Minibinder designs against a Pseudobutyrivibrio TetR regulator

The target was the transcriptional regulator TetR C-terminal Firmicutes type domain-containing protein from Pseudobutyrivibrio sp.

Target sequence: MICLPTQNKQIRMLHRPTFLITIGISSPDGEFFDKEYLGHFFDYVYEHRELLDGIIKCGYGLTFLEMITDYVKKKWLANEDEYKLIAFSGALFNSCVYWAKSDYTIKEEILINSLVDTYKR

Starting binder sequence: QKTKKELLKILKKKKQKMIFIIEIFIEFAFGGPPKKNGNNEDFEDWFDRLVDSIDFKELFEAFEKLIKLQ

Predicted complex (target, then binder):
């Protein structure tokens, strides 16, 4: 078991790549438009939907988009067109926003299928 | 009522924490959470406590009040 920091001050002081290595989070396998991968993404967002709502309402929406874009580019740029990844990042973000606006009543499968149909190939 | 300077101080104080929370949120959402067996629960509990430490009501109210002062 990796010893988790229990103090917010220690977490803030950790360098981002070092922290992720320490807790053993690895890069995901698969293409950015994989249905199982997107399913995990939206499931996790739903579990933390109060956080997503807060991010949007408190003015961190653009920050969230920029950080999504950075993650997606860092993960897949070696094998994918840069502007395809930028477009996907925007579509993923906007899917989250409209899901939140619907109070999460849009079925997750609809969001996933729309992204897959748009970005596969 | 809080002044513009007081509102900006509140927003600055919480900004670095919010950025770190958003980073972890994205990493867990994309990279997969720790495994669902008991070991994974420590990271989810830690993240839940971290998110709970944000007073979103205070943050939202500060942001709204700052917009009104523009």
């Amino acid at each position: 078991m990796i010893c988790l920091p229990t103090q917010n001050k220690q977490i803030r002081m950790l360098h981002r790549p070092t922290f992720l290595i320490t807790i053993g989070i690895s890069s995901p396998d698969g293409e950015f438009f994989d249905k199982e991968y997107l399913g995990h993404f939206f499931d996790y967002v739903y579990e933390h939907r109060e956080l997503l709502d807060g991010i949007i309402k408190c003015g961190y929406g653009l920050t969230f988009l920029e950080m999504i874009t950075d993650y997606v580019k860092k993960k897949w740029l070696a094998n994918e067109d840069e502007y395809k990844l930028i477009a996907f990042s925007g579509a993923l973000f906007n899917s989250c926003v409209y899901w939140a606006k619907s109070d999460y009543t849009i079925k997750e499968e609809i969001l996933i299928n729309s992204l897959v149909d748009t970005y596969k190939r | 009522q809080k002044t513009k300077k007081e509102l900006l101080k509140i927003l600055k104080k919480k900004k670095q924490k919010m950025i770190f929370i958003i980073e972890i949120f994205i990493e867990f959402a994309f990279g997969g959470p720790p495994k669902k067996n008991g070991n994974n629960e420590d990271f989810e509990d830690w993240f839940d406590r971290l998110v709970d430490s944000i007073d979103f009501k205070e943050l939202f109210e500060a942001f709204e009040k700052l917009i009104k002062l523009q």

All structures and outcomes here are computed predictions, and none comes from an assay.

The first design, Glu44Lys/Phe56Val, was predicted to bind far more weakly than the starting binder, which remained the working design. Binder Glu44, in helix 2, had hydrogen bonded to target Tyr44 and His48, whereas lysine found no steady partner. Binder Phe56, in helix 3, had rested against target Leu51 and Gly54, but the smaller valine only grazed Leu51. The binder also shifted on the target, and either loss could have been responsible.

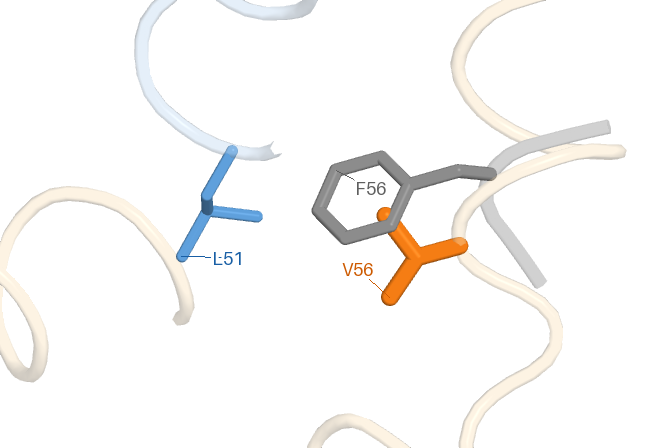
Phe56Val near target Leu51, with the old binder laid onto the new pose, the old side chain in gray, the new one in orange and target residues in blue. The close-ups each come from a single predicted structure, whose polar contacts are dashed; the text goes by what most predictions agree on, which may be fewer bonds.

Ile21Asn/Phe60Val ranked far worse and was dropped. Ile21 in binder helix 1 had touched target Leu51, and Phe60 in helix 3 had lain against target Lys57. The variant could not be placed on the target with confidence, so its contacts were unknown. Making one hydrophobic side chain polar while shrinking another plausibly removed too much nonpolar surface.

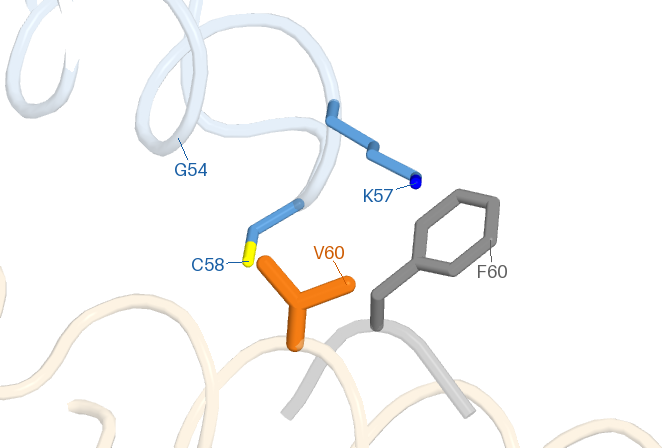
Phe60Val beside target Gly54, Lys57 and Cys58.

Ile22Ala/Phe30Gln was also a much poorer predicted binder and was discarded. Both positions lay in helix 1, where Ile22 had nestled among target Ile55, Tyr60, Phe64 and Met67, and Phe30 among target Tyr37, Phe41, Tyr71, Val72, Trp76 and Leu92. No reliable binding mode emerged. Alanine would leave a gap and glutamine would put a polar group in oily surroundings, but their effects could not be separated.

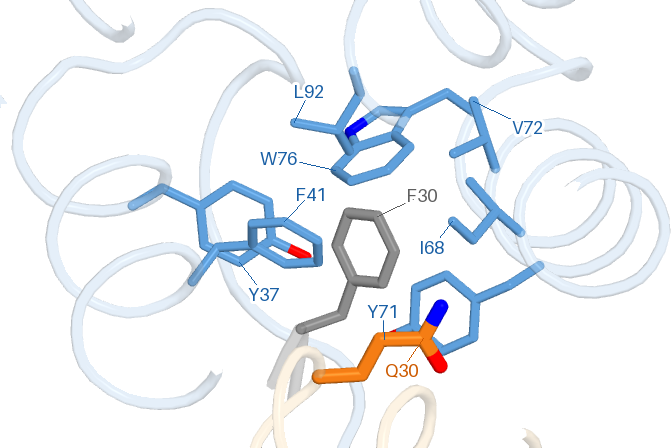
Phe30Gln laid onto the earlier design's pose, among target residues including Tyr37, Phe41, Tyr71 and Trp76.

Ile26Thr/Phe63Lys was expected to enhance affinity and became the working design. In helix 1, Thr26 kept isoleucine's contacts with target Met67 and Ile68 but gave up Phe64 and Tyr71. In helix 3, Phe63 had touched target Cys58 and Gly59, and lysine stayed against Cys58 while hydrogen bonding to its backbone. Binder Ile22 also reached target Thr63. The new bond may have helped, or the smaller threonine may have let helix 1 settle differently, but neither change was tried alone.

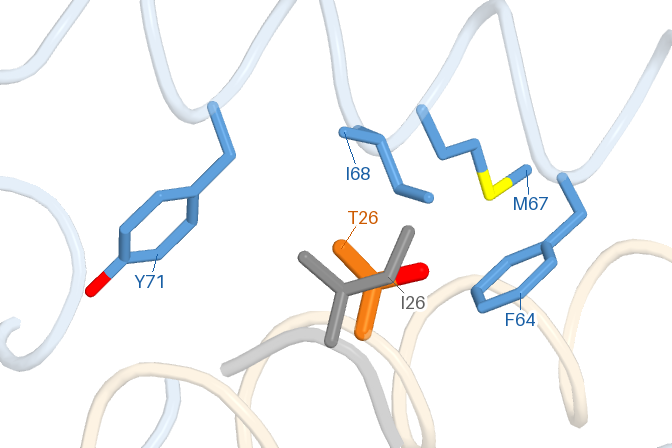
Ile26Thr with target Phe64, Met67, Ile68 and Tyr71.

With Ala29Phe/Leu59Phe, the design ranked far worse, and neither change was kept. Ala29 in helix 1 had sat against target Phe41 and Tyr44, with a backbone hydrogen bond to His40. Phenylalanine there traded Tyr44 and that bond for target Val45, Phe64 and Ile68. In helix 3, Phe59 added target Tyr60 to leucine's contact with Cys58. Meanwhile binder Phe25 lost target Val45 and binder Thr26 lost target Ile68, suggesting that the ring at 29 crowded out its neighbours.

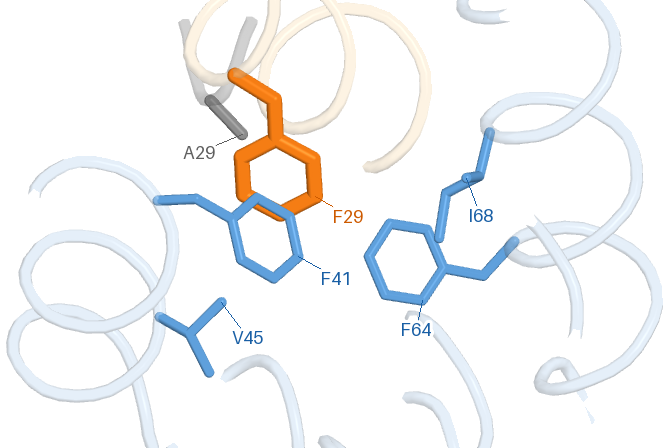
Ala29Phe with target Phe41, Val45, Phe64 and Ile68, the old binder laid onto the new pose.

Lys15Asp/Glu44Gln was predicted to bind more tightly and was carried forward, joining Thr26 and Lys63 in the working design. Lys15 in helix 1 had only brushed target Tyr60, whereas aspartate, a good acceptor for a tyrosine hydroxyl, lay against it and formed a hydrogen bond. Binder Glu44 had no longer held a steady contact in the previous working design, and glutamine restored the bonds to target Tyr44 and His48. Binder Leu59 and Lys63 also closed in on target Tyr60. Either site could have supplied the gain.

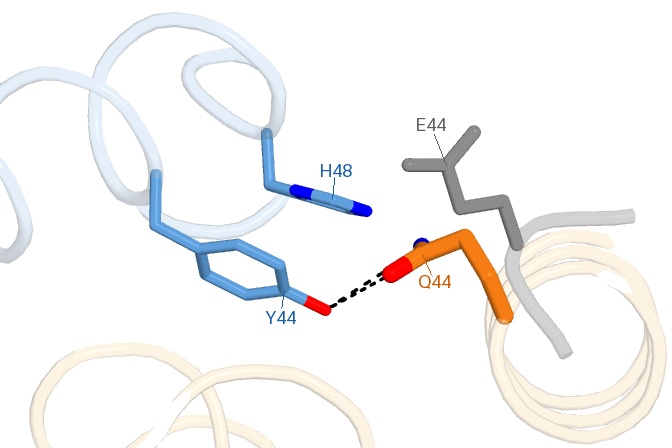
Glu44Gln beside target Tyr44 and His48.

Phe28Leu/Phe30Leu ranked about the same as the working design and was not adopted. Near the end of helix 1, Leu28 kept target Tyr44 and exchanged Phe19 for Ile25. Leu30 held target Phe41, Ile68 and Tyr71 but no longer reached Val72 or Leu92. Its backbone still hydrogen bonded to target Tyr37 and gained a bond to Tyr71. A smaller hydrophobic side chain apparently sufficed at both positions.

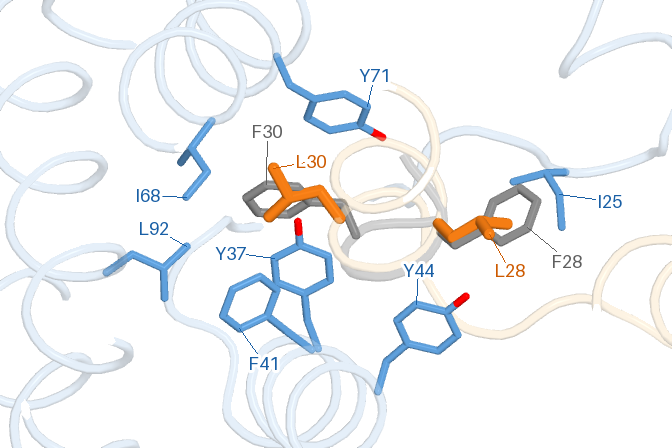
Phe28Leu/Phe30Leu with target Ile25, Tyr37, Phe41, Tyr44, Ile68, Tyr71 and Leu92.

Glu27Ile/Phe30Leu left predicted affinity essentially unchanged, so the working design stood. Glu27 in helix 1 had leaned on target Tyr71, while isoleucine touched target Leu14 instead. Leu30 again kept the backbone bond to target Tyr37 and the contacts with Phe41, Ile68 and Tyr71. The charge at binder position 27 seemed dispensable.

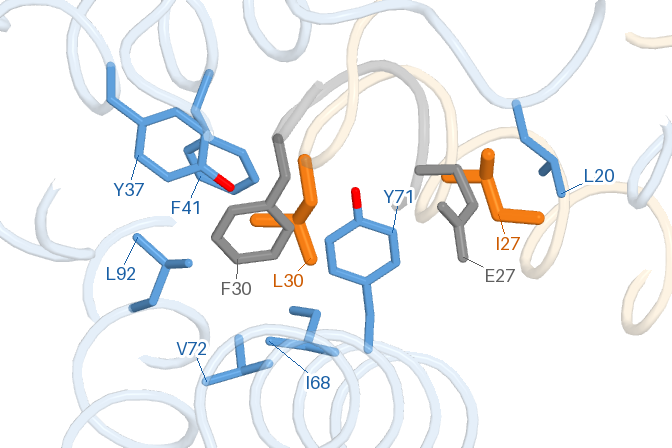
Glu27Ile/Phe30Leu among target residues including Leu20, Tyr37, Phe41 and Tyr71.

Met18Leu/Gln44Asp was expected to reduce affinity and was set aside. Leu18 in helix 1 touched target Tyr60 as methionine had, although binder Leu59 lost its contact with that ring. Asp44 made no steady contact, giving up glutamine's hydrogen bonds to target Tyr44 and His48. Its shorter, charged side chain may have suited the site poorly, but a cost from the branched leucine could not be excluded.

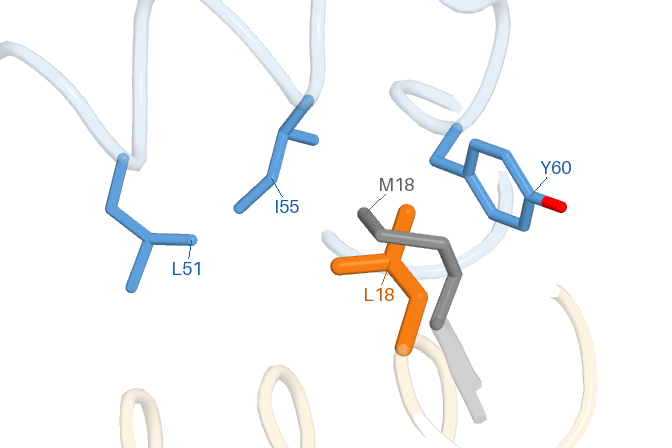
Met18Leu with target Leu51, Ile55 and Tyr60.

Glu27Ile/Phe60Tyr was neither a better nor a poorer predicted binder, and was not kept. This time Ile27 retained target Tyr71 and added Leu20 and Ile23, with no net benefit. Binder Tyr60 lay against target Lys57 just as phenylalanine had, consistent with either ring being able to cover the nonpolar part of a lysine side chain.

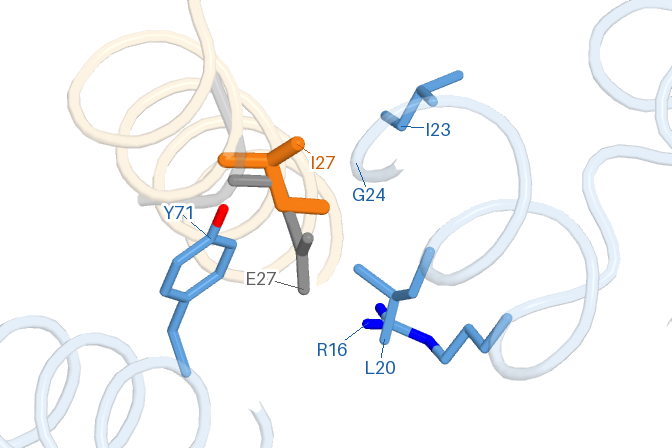
Glu27Ile with target Arg16, Leu20, Ile23, Gly24 and Tyr71.

For Glu27Ile/Phe28Leu, the ranking again held level and the working design stayed. Ile27 only skimmed target Ile25 and Tyr71, and Leu28 once more kept target Tyr44 while swapping Phe19 for Ile25. The shifting partners of Ile27 across designs suggested that it had no defined pocket. Binder Gln44 lost its bond to target His48 without an evident penalty.

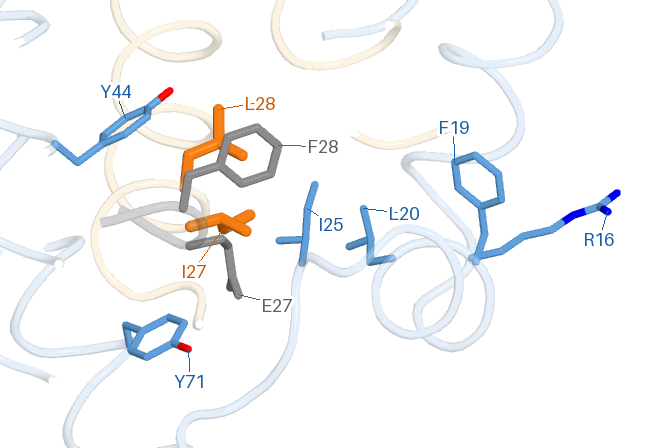
Glu27Ile/Phe28Leu with target Arg16, Phe19, Leu20, Ile25, Tyr44 and Tyr71.

Pro33Met/Gln44Asn was predicted to bind about as tightly as the working design and was not taken up. Met33, in the loop after helix 1, preserved proline's contact with target Tyr44. Asn44 hardly reached that tyrosine and made neither of glutamine's hydrogen bonds. Unless the methionine compensated, those bonds were not essential, so their loss alone was unlikely to explain the earlier result with Asp44.

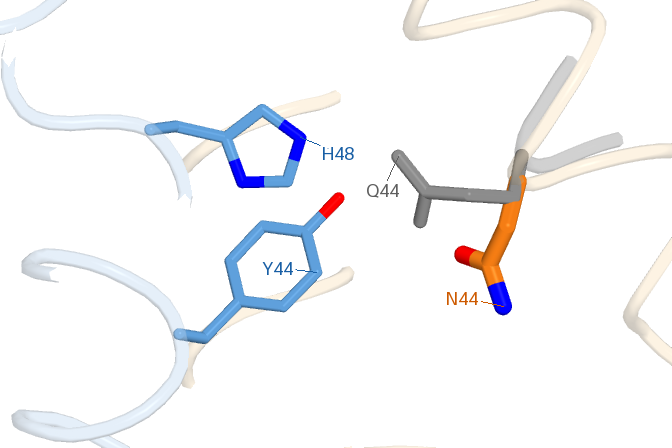
Gln44Asn beside target Tyr44 and His48.

Phe30Val/Pro34Ile made no appreciable difference to the ranking and was left behind. Val30 touched target Phe41, Tyr71 and Val72 but lost Ile68 and Leu92, and its backbone bonded to target Lys75 as well as Tyr37. In the binder loop, Pro34 had met target Ile23, whereas isoleucine had no lasting contact. Even a fairly small nonpolar residue seemed adequate at position 30.

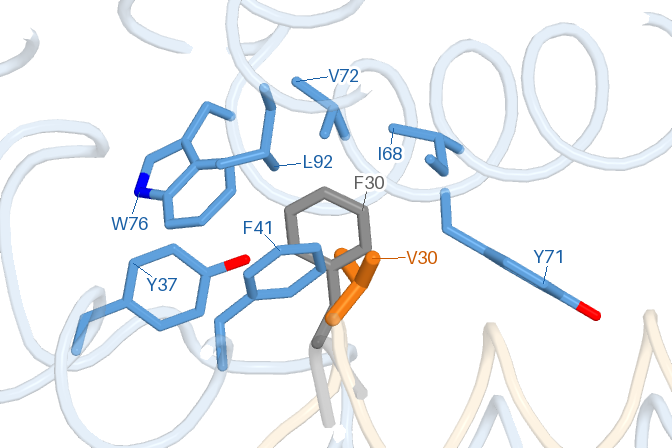
Phe30Val among target residues including Tyr37, Phe41, Tyr71 and Val72.

Glu27Tyr/Pro34Glu was expected to leave affinity about where it was, and the working design was retained. Tyr27 lay against target Leu20 and Gly24 in place of Tyr71, and Glu34 touched target Ser26 in place of Ile23. That both positions accepted such different chemistry suggested a peripheral role.

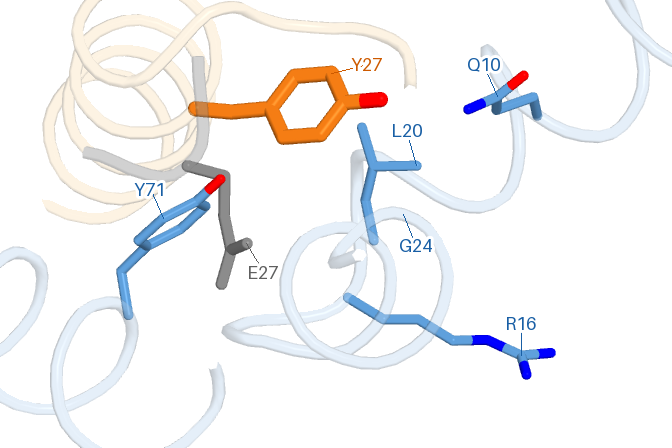
Glu27Tyr with target Gln10, Arg16, Leu20, Gly24 and Tyr71.

Leu50Arg/Phe56Ser was a far poorer predicted binder and was rejected. Position 50 in helix 2 had no steady target contact as either leucine or arginine. Binder Phe56 had covered target Leu51, Gly54 and Cys58, but serine held none of them, and the binder adopted a different pose. Together with the earlier valine variant, this pointed to a need for a large hydrophobic residue at 56, although Arg50 might also have disturbed the binder's own fold.

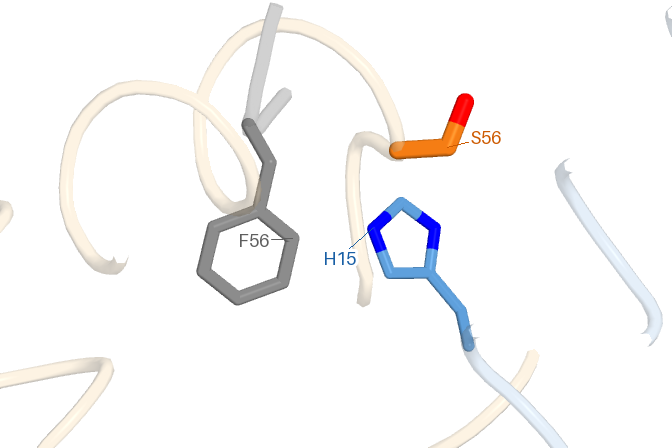
Phe56Ser with target His15, the old binder laid onto the new pose.

Ile19Leu/Phe30Leu ranked on a par with the working design, which it did not replace. Ile19 in helix 1 had made only glancing contact with target Thr63 and Met67, and leucine sat more firmly against Thr63. Leu30 repeated its contacts with target Phe41, Ile68 and Tyr71 and its backbone bonds to Tyr37 and Tyr71. Both changes preserved hydrophobic character, which probably explained the tolerance.

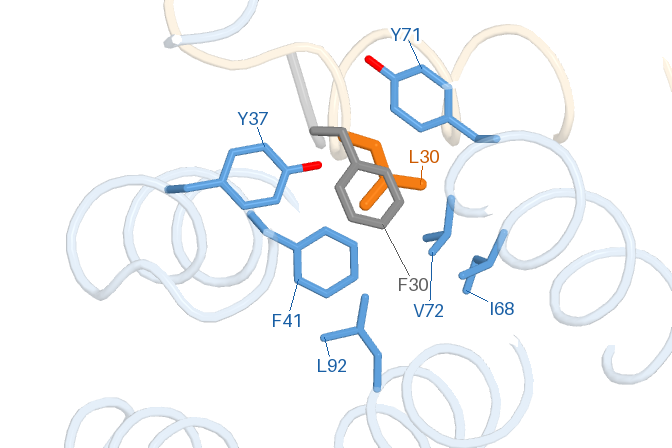
Phe30Leu with target Tyr37, Phe41, Ile68, Tyr71, Val72 and Leu92.

Asp15Leu/Phe30Leu was predicted to bind much more weakly and was not kept. Leu15 still touched target Tyr60 but could not hydrogen bond to it. Binder Leu59 also lost target Tyr60, and binder Phe60 lost target Lys57. Leu30 made the same contacts as in the preceding design and had been tolerated in every other pairing, so the loss of Asp15 was the likelier cause, though it was not tested alone.

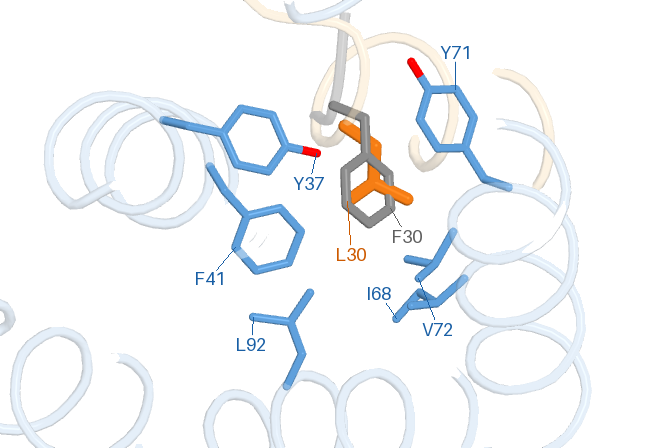
Phe30Leu among target residues including Tyr37, Phe41, Ile68 and Tyr71.

The best design overall carried Lys15Asp/Ile26Thr/Glu44Gln/Phe63Lys. It ranked better than the starting binder and had a confidently predicted interface.

Final binder sequence: QKTKKELLKILKKKDQKMIFIIEIFTEFAFGGPPKKNGNNEDFQDWFDRLVDSIDFKELFEAKEKLIKLQ

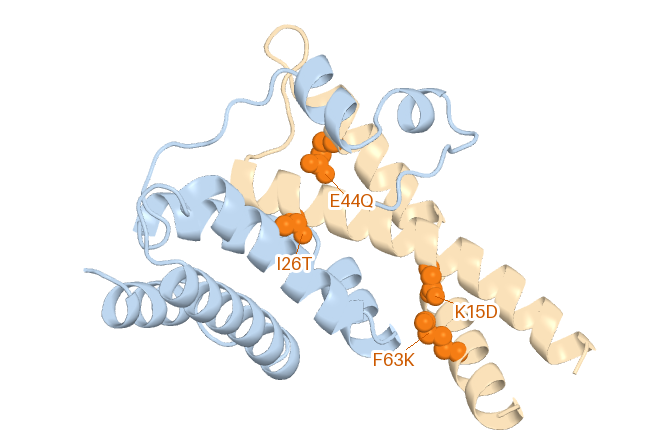
The whole final complex, with the target in pale blue, the binder in pale orange and side chains that differ from the start as orange spheres.

The predictions favored a hydrophobic face on binder helix 1. Ile22 lay among target Ile55, Tyr60, Phe64 and Met67, Ile21 against target Leu51, and the never-varied Phe25 between target Tyr44, Leu51 and Phe64. Binder position 30, facing target Phe41 and Tyr71, accepted phenylalanine, leucine or valine, while the best design kept a small alanine at 29 and threonine at 26. On helix 3, the predictions favored phenylalanine at 56 over target Leu51, Gly54 and Cys58, and an aromatic ring at 60 against target Lys57.

Around that core, they favored a hydrogen-bond acceptor such as Asp15 toward target Tyr60, Lys63 beside target Cys58, and a neutral amide at binder position 44 near target Tyr44 and His48. Binder positions 19, 27, 28, 33 and 34 tolerated the substitutions tried. The changes to avoid, all inferred from paired changes, were small or polar residues at binder positions 21, 22, 56 and 60, glutamine at 30, added bulk at 29 and 59 together, leucine at 15, and lysine or aspartate at 44.